# Side-chain swaps in a nanobody modelled against a Seonamhaeicola protein

The target is a carboxypeptidase-like regulatory domain-containing protein from Seonamhaeicola, possibly a single domain of it.

Target sequence: MKTIKLLLLLFFVGNSYLHAQKITGKVSSSKKGLHAVKVYLKGTAKESTTDKSGLFTIENVEPGTYTIVASYDGYKNVEKEITVEGHVTIIRLVLKEDES

Starting nanobody, numbered sequentially along the chain: QVQLQESGGGLVQAGGSLRLSCAASGGTSSLFAMAWFRQAPGKAREFAAGILVLNGNTDYEDSVKGRFTISRDNAKNTMYLQMNSLKPEDTAVYYCAALLLREIDQANRPGKGFYWGKGTQVTVSS

Predicted starting complex, target first:
């Protein structure tokens, strides 16, 4: 009895590690990378900020379908539905400036 | 057109090391990522290691972490895979792959978005 429960616990811990995935990609406007863009998965605590080349990575994402959001001052928010199922999901987000 | 040429494959005993190279030419100013995939006999082609061109960030399949190191020489547009502590399970054809910025939207579809080299055989004997 106890031995079987212990084995199941060790099995689940190993499988949980195998489900950790990541999202990586680029945020740009007119093909130029945008620095310091907030990128997040709506309804989750998973987020990142783009580097000086416009690149971001969100780590430790469970497999599933998400809405990824890019938010940047002076630009319209961009939302995109994505499916995370492989080791890495590669995404491009293109922002357009707000018109006043 | 991006062209990729792999080299450095061969036969090695278990526990040994190999270093693969992939030279990229044509259209290389628009590269987003380069990667190594591998295909064992009778199996699907699977991701092994990747590197983002613009910032050098790397990623590895769990089975090769700590044994394989991907790197890139930006001036030569050449990617390397240092493979240490090789196991018979590492026996495969290793393919160099490149992803252009304009093809990012296709990258998550199997067999889409990437340019591929012809592959180099790595055989690890026990």
């Amino acid at each position: 009895m106890k031995t079987i429960k212990l084995l199941l616990l060790l099995f689940f811990v190993g499988n949980s590690y195998l489900h950790a995935q990541k999202i990586t990609g680029k945020v740009s406007s007119s093909k130029k990378g945008l620095h310091a863009v907030k990128v997040y998965l709506k309804g989750t605590a998973k987020e990142s900020t783009t580097d000086k080349s416009g690149l971001f990575t969100i780590e430790n994402v469970e497999p599933g379908t998400y809405t990824i959001v890019a938010s940047y001052d002076g630009y319209k928010n961009v939302e995109k539905e994505i499916t995370v199922e492989g080791h890495v999901t590669i995404i491009r987000l293109v922002l357009k400036e707000d018109e006043s | 057109q991006v062209q990729l040429q792999e080299s450095g494959g061969g036969l090695v005993q278990a526990g040994g090391s190999l270093r693969l190279s992939c030279a990229a030419s044509g259209g290389t100013s628009s590269l987003f990522a380069m990667a190594w995939f591998r295909q064992a006999p009778g199996k699907a082609r699977e991701f092994a290691a990747g590197i983002l061109v613009l910032n050098g960030n790397t990623d590895y399949e769990d089975s090769v972490k700590g044994r394989f190191t991907i790197s890139r020489d930006n001036a030569k547009n050449t990617m390397y895979l240092q493979m240490n502590s090789l196991k018979p399970e590492d026996t495969a054809v290793y393919y160099c792959a490149a992803l252009l910025l304009r093809e990012i939207d296709q990258a998550n579809r199997p067999g889409k978005g990437f340019y591929w080299g012809k592959g180099t055989q790595v055989t690890v004997s026990s």

Every structure and binding outcome here is a prediction from a modelled interface, not a measurement.

## Step 1: L52->F + I104->F + R109->Y

These swaps left the modelled interaction about as strong as before. In CDR2, F52 rested against target T24 and I90, where leucine had only grazed T24 and L55. In CDR3, F104 kept target I90 and I91 but lost R92, while Y109 reached H87, V88 and I90, which arginine had not held. However, the pose shifted, and binder D105 lost its salt bridge to target R92. Gains and losses may have cancelled. The starting design remained the template, the best design so far, on which each step was built.

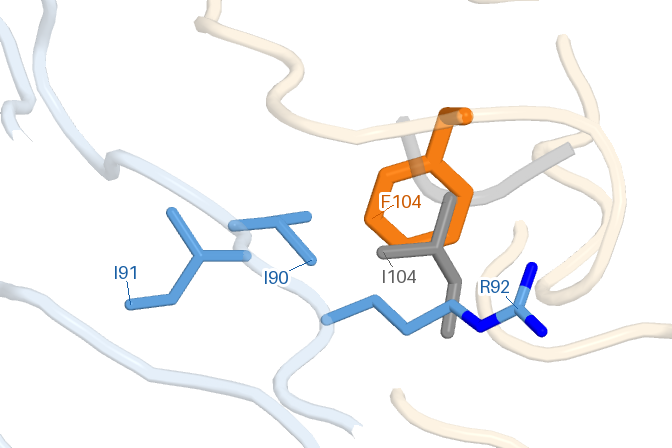
The I104->F swap beside target I90, I91 and R92, with the old side chain gray, the new one orange and target residues blue. Each close-up shows one of several predicted models, with close polar atoms joined by dashes; the text follows the consensus of the predictions, so the two can differ.

## Step 2: N108->F

The modelled interaction weakened. In CDR3, N108 had lain against target T89 and hydrogen-bonded to the backbone of I90. Phenylalanine is bulkier and has no amide to offer a strand edge, and either difference might explain why the variant had no reliable placement. The swap was dropped.

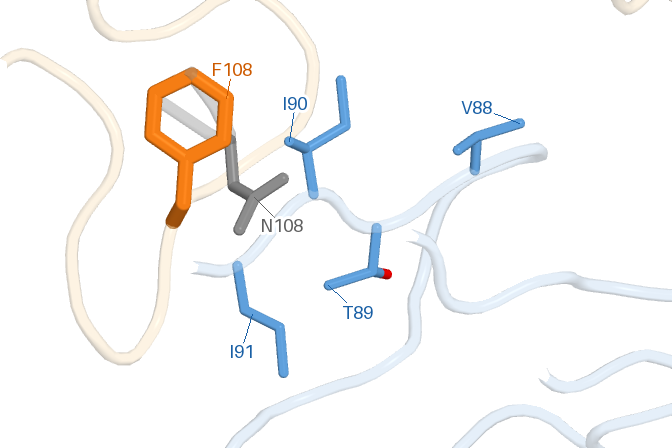
The N108->F swap with target V88, T89, I90 and I91.

## Step 3: I104->F + R109->Y + P110->N

This combination strengthened the modelled interaction and became the template. F104 lay against target I90 and R92, giving up isoleucine's contact with I91, and Y109 settled on V88 and I90. Aromatic rings plausibly suit these exposed, branched strand residues. Position 110 made no lasting contact before or after.

The pose shifted, letting binder D105 form a backbone hydrogen bond with target R92, while binder N55 and D59 lost hydrogen bonds to target D51 and H87, respectively. This step alone could not apportion the credit.

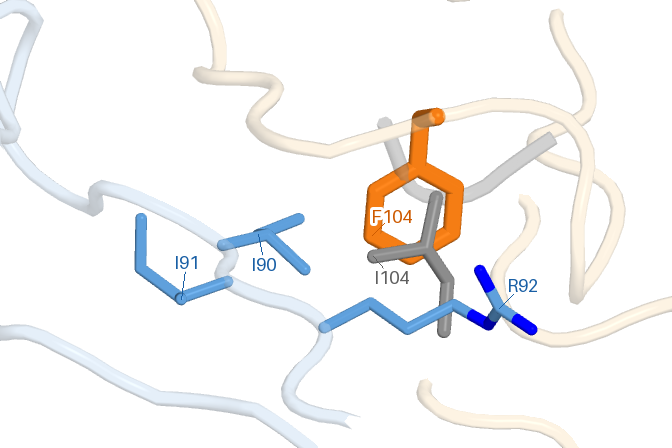
The I104->F swap among target I90, I91 and R92.

## Step 4: L52->F

The modelled interaction became much stronger, and the swap was carried forward. Leucine had only brushed target T24 and L55, whereas the ring reached T24 and I90, probably filling space the smaller side chain had left. Binder Q106 also gained a hydrogen bond to the backbone of target E81, and binder N108 met target E85, although D105 lost its backbone bond to R92.

This design differed from that of step 1 only by P110->N, yet fared far better. Removing proline may have freed CDR3 to adopt a shape in which the aromatic residues could help.

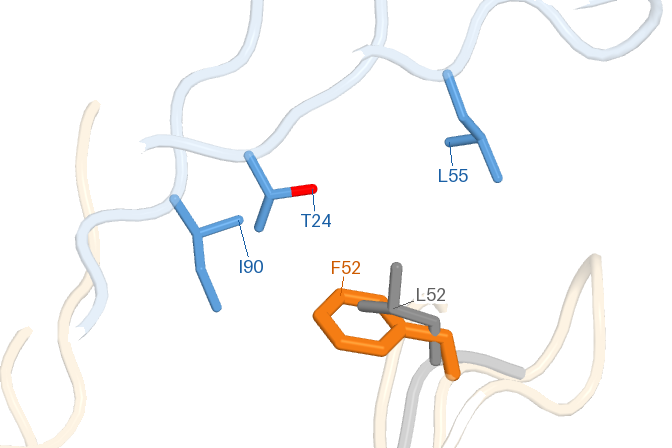
The L52->F swap with target T24, L55 and I90.

## Step 5: L54->I + L99->I + E103->D

A large weakening of the modelled interaction followed, and the template was kept. In CDR2, L54 had leaned on target S53 and L55, but isoleucine only skimmed K26 and S53. In CDR3, position 99 still met target I90, and position 103 had no lasting contact in either form. Nearby, binder F104 lost target I90, and Q106 lost its hold on target E81 and I82. This suggested a disturbed CDR3 without identifying the cause.

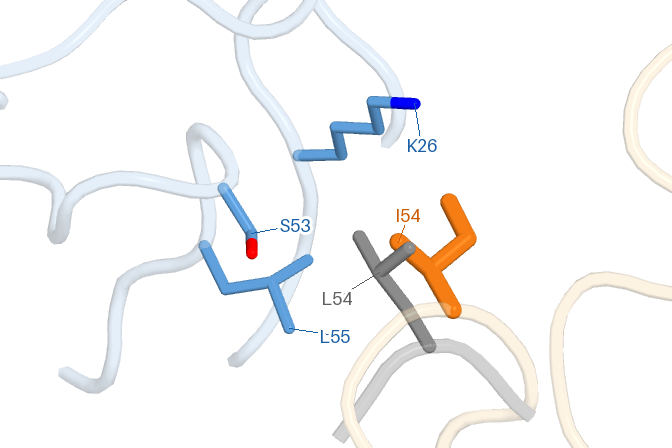
The L54->I swap near target K26, S53 and L55.

## Step 6: S30->D + L54->I + L99->I

Here the modelled interaction was far weaker, and nothing was retained. Binder S30, in CDR1, had made no stable contact, while L54 had touched target S53 and L55, and L99 target I90. The variant could not be placed with confidence, so its contacts offered no explanation. Either the added charge or the isoleucines shared with step 5 could have been responsible.

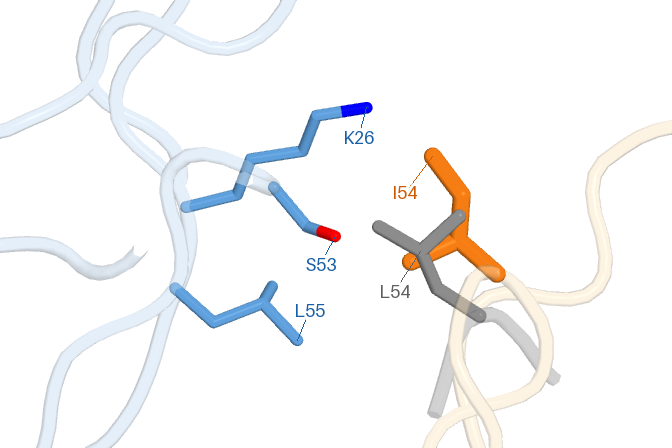
Binder position 54, swapped from L to I, with target K26, S53 and L55.

## Step 7: L54->I

On its own, this swap made little difference to the modelled interaction, and the template stayed. Isoleucine traded target S53 and L55 for K26, whose long hydrocarbon stem can support a nonpolar neighbour. The exchange seemed even, so L54->I alone did not account for the preceding losses.

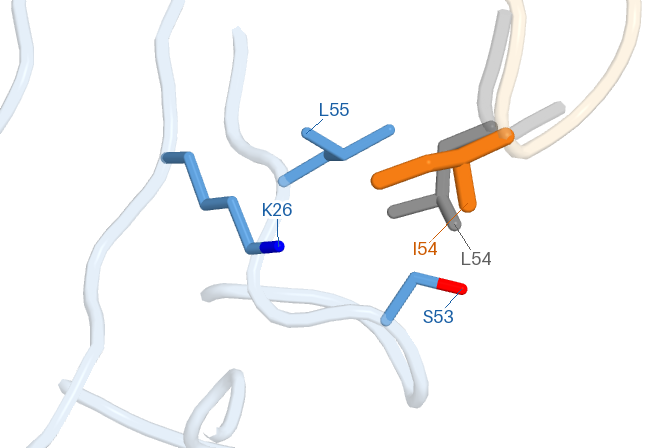
Target K26, S53 and L55 around the L54->I swap.

## Step 8: A33->L + V53->I + L54->I

The modelled interaction grew stronger, and all three swaps entered the template. I54 again moved from target S53 and L55 to K26. In CDR1, L33 lightly touched target I90, which alanine had not reached, while binder position 53 stayed out of steady contact. Binder Y109 also gained contact with target I90.

Since L54->I alone had been neutral, the gain probably required one or both of the other swaps. Their added bulk may have supported the binding loops from within.

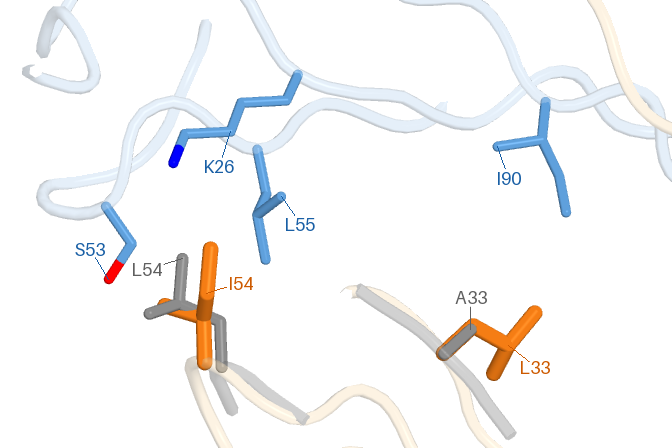
The L54->I and A33->L swaps with target K26, S53, L55 and I90.

## Step 9: N108->R

Arginine made the modelled interaction much weaker and was not kept. Where asparagine had simply rested against target E85, R108 added a salt bridge to it, a hydrogen bond to the T83 backbone and contact with T89. But binder Q106 lost its own bond to T83, Y109 lost its backbone bond with target V88, and L99 left target I90. The long side chain apparently made its contacts at its neighbours' expense.

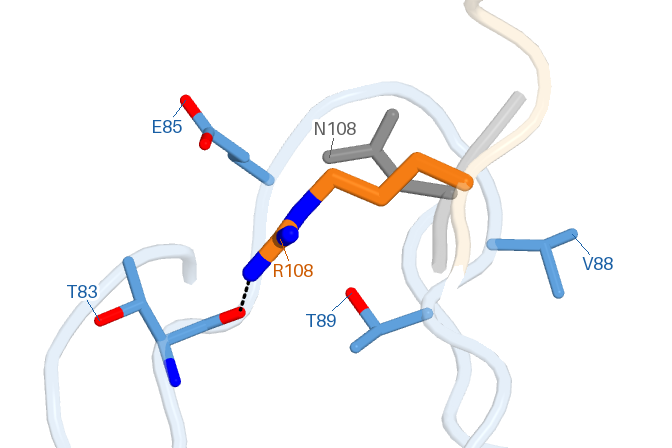
The N108->R swap with target T83, E85, V88 and T89.

## Step 10: L99->I

The modelled interaction was essentially unchanged, as was the template. Leucine had sat against target I90, and isoleucine only grazed it, so a snug fit here seemed dispensable. This variant tolerated both I54 and I99, which shifted suspicion for steps 5 and 6 toward E103->D and S30->D. Neither was tested alone, however, and the template had since changed.

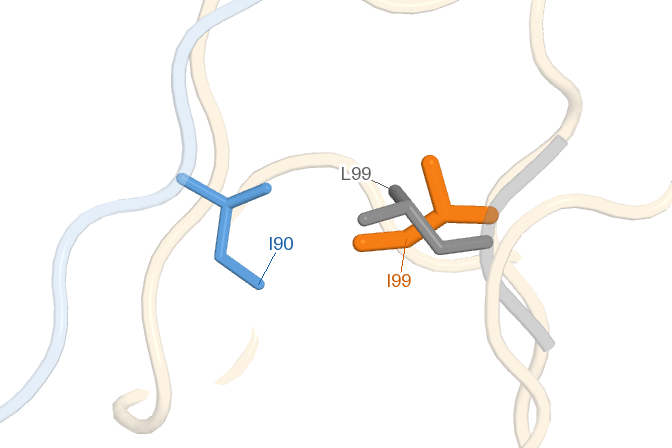
The L99->I swap beside target I90.

## Step 11: N55->F + L99->Y + A107->L

Together these sharply weakened the modelled interaction and were discarded. Binder N55, in CDR2, had touched target L55. In CDR3, L99 had touched target I90, and A107 had hydrogen-bonded to that same residue, backbone to backbone. No dependable pose emerged. Larger side chains might have crowded I90, but no single swap could be blamed.

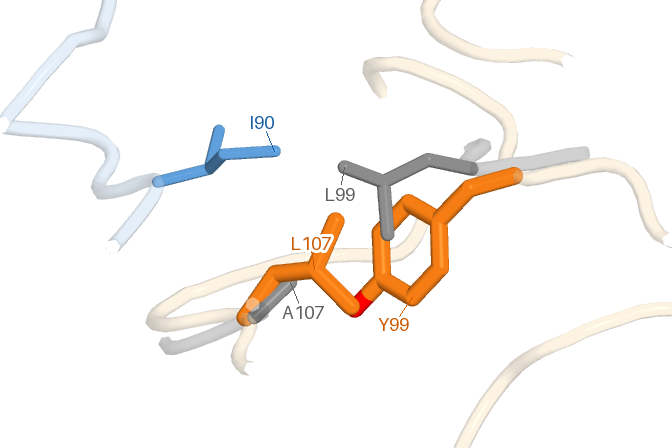
The A107->L and L99->Y swaps around target I90.

## Step 12: Q106->S

With serine, the modelled interaction got weaker, so glutamine stayed. From CDR3, Q106 had hydrogen-bonded to the backbone of target E81 and T83 while lying against I82 and I91. S106 only brushed I90 and I91. Serine is polar too, but was probably too short to span the neighbouring strands. A new hydrogen bond between binder D105 and target K80 did not make up the difference.

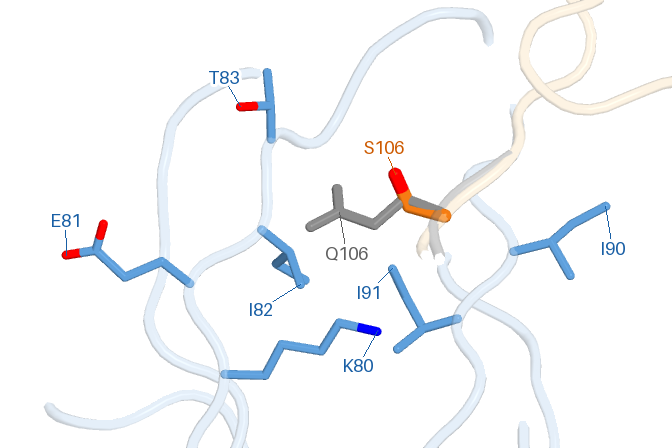
The Q106->S swap with target K80, E81, I82, T83, I90 and I91.

## Step 13: L99->V + D105->N + Y109->R

The modelled interaction fell off steeply, and the template stood. L99 had met target I90, D105 had formed a salt bridge with K80, and Y109 had covered V88 and I90 while bonding to the V88 backbone. The variant had no trustworthy pose. Losing the negative charge and the aromatic ring were both plausible causes, but their effects were not separated.

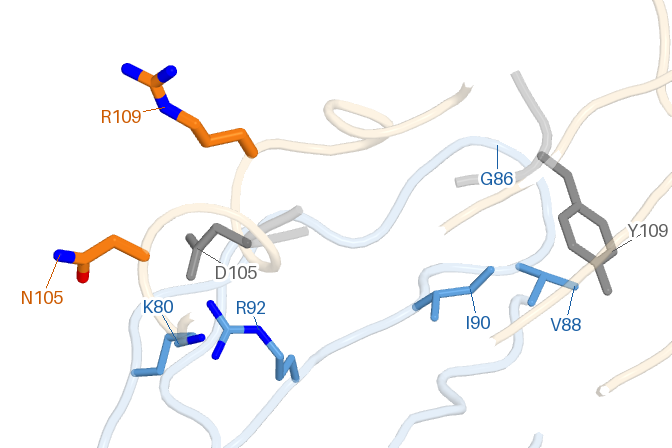
The Y109->R and D105->N swaps laid onto the earlier design's pose, with target K80, G86, V88, I90 and R92.

## Step 14: D59->K + N108->S + Y109->F

These swaps gave a much weaker modelled interaction and were set aside. In CDR2, D59 had formed a salt bridge with target K22, so lysine risked repulsion there. S108 shortened the side chain that met target E85, and F109 removed the hydroxyl from the ring over V88 and I90. The charge reversal was a natural suspect, though with the pose uncertain and the swaps combined, that remained a guess.

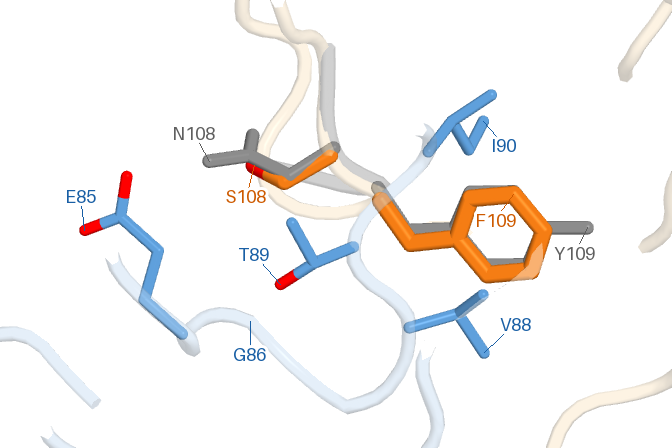
The Y109->F and N108->S swaps with target E85, G86, V88, T89 and I90.

## Step 15: F52->L + N55->P + Y109->W

The result was a far weaker modelled interaction, leaving the template in place. F52 had contacted target T24, binder N55 target L55, and Y109 target V88 and I90. No convincing pose was found. Restoring L52 undid the gainful swap of step 4, but proline could also have bent CDR2, and tryptophan could have overfilled the tyrosine's site.

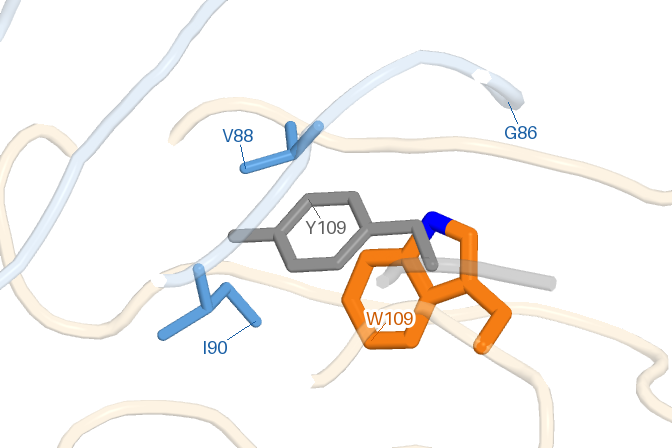
The Y109->W swap near target G86, V88 and I90.

## Step 16: L101->W + N108->P + Y109->K

The modelled interaction weakened greatly, and none of these CDR3 swaps was adopted. L101 had lain against target R92, N108 against E85, and Y109 against V88 and I90. The variant's position was unresolved, leaving the cause open. Proline might have distorted the backbone between A107 and Y109, both of which had bonded to the target strand, while lysine offered no ring to cover it.

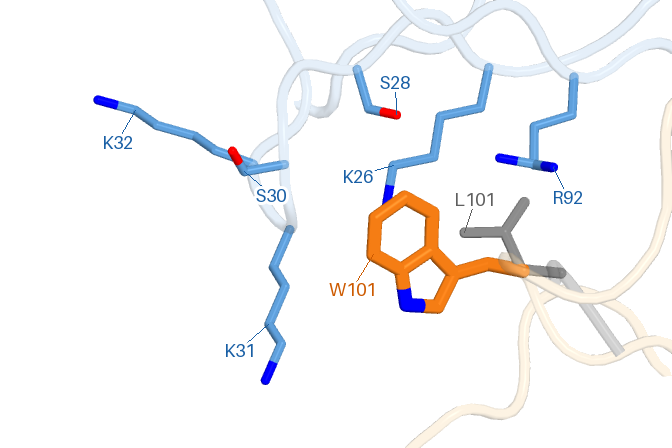
The L101->W swap with target K26, S28, S30, K31, K32 and R92.

## Step 17: N108->W

Tryptophan left the modelled interaction much weaker and was rejected. It kept asparagine's contact with target E85 and added hydrogen bonds to T89 and the T83 backbone. Across the interface, however, binder F52 lost target T24, and binder N55 lost target L55. Taken with the phenylalanine and arginine results, this suggested that bulk at 108 disturbed the wider fit, however attractive its local contacts looked.

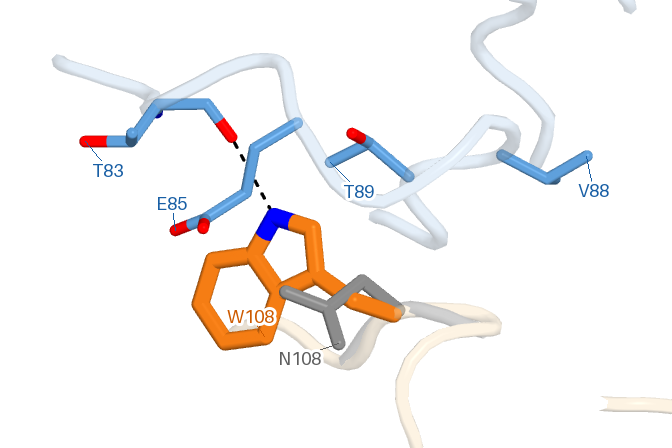
The N108->W swap among target T83, E85, V88 and T89.

## Step 18: A107->G

Removing this methyl group made the modelled interaction far weaker, and alanine was retained. A107 had formed a backbone hydrogen bond with target I90, but the glycine variant could not be reliably positioned. Glycine can make the same bond, so the loss may reflect a floppier loop that was harder to hold against the strand.

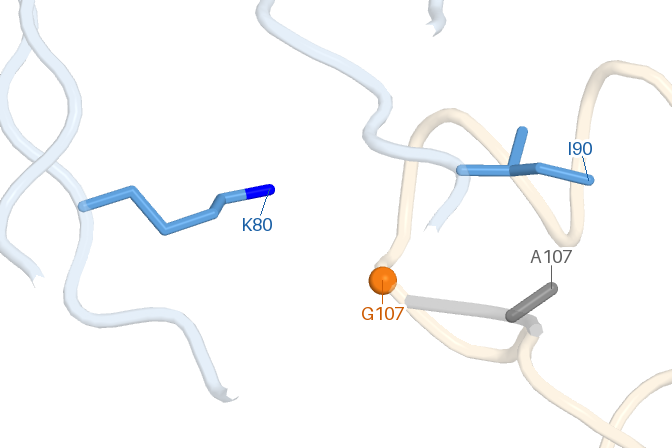
The A107->G swap laid onto the earlier design's pose, with target K80 and I90.

## The resulting design

The best design overall came from step 8 and carried A33->L + L52->F + V53->I + L54->I + I104->F + R109->Y + P110->N. Its modelled interaction was much stronger than that of the start, and its interface was predicted with confidence.

Final sequence: QVQLQESGGGLVQAGGSLRLSCAASGGTSSLFLMAWFRQAPGKAREFAAGIFIINGNTDYEDSVKGRFTISRDNAKNTMYLQMNSLKPEDTAVYYCAALLLREFDQANYNGKGFYWGKGTQVTVSS

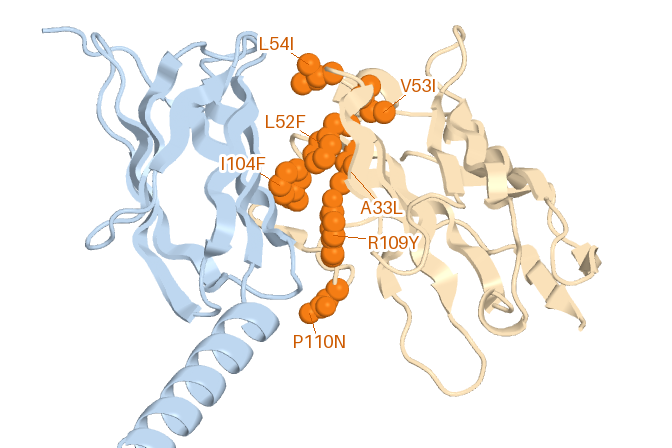
The whole final complex, with the target pale blue, the binder pale orange and side chains that differ from the start as orange spheres.

## What this target wants from a binder

The predictions favored a CDR3 lying along the target strand from V88 to R92, centred on I90. Binder A107 and Y109 supplied backbone hydrogen bonds, while L99, L101, F104 and Y109 covered the strand's side chains. The rings at 104 and 109 were introduced together, so their separate worth remained unknown. Single swaps supported alanine over glycine at 107, and glutamine over serine at 106 to reach the backbone of target E81 and T83. Asparagine was preferred to proline at 110, despite making no steady contact.

In CDR2, the clearest predicted gain was phenylalanine at 52, against target T24. Leucine and isoleucine served about equally at 54 and at 99, and extra nonpolar bulk at 33, 53 or both appeared helpful. Binder D59 and D105 paired with target K22 and K80, making acidic residues the cautious choice, although they were changed only alongside other swaps.

The predictions argued against large side chains at 108, shortening Q106 and glycine at 107. Above all, they disfavored new local contacts that came at the cost of the surrounding fit.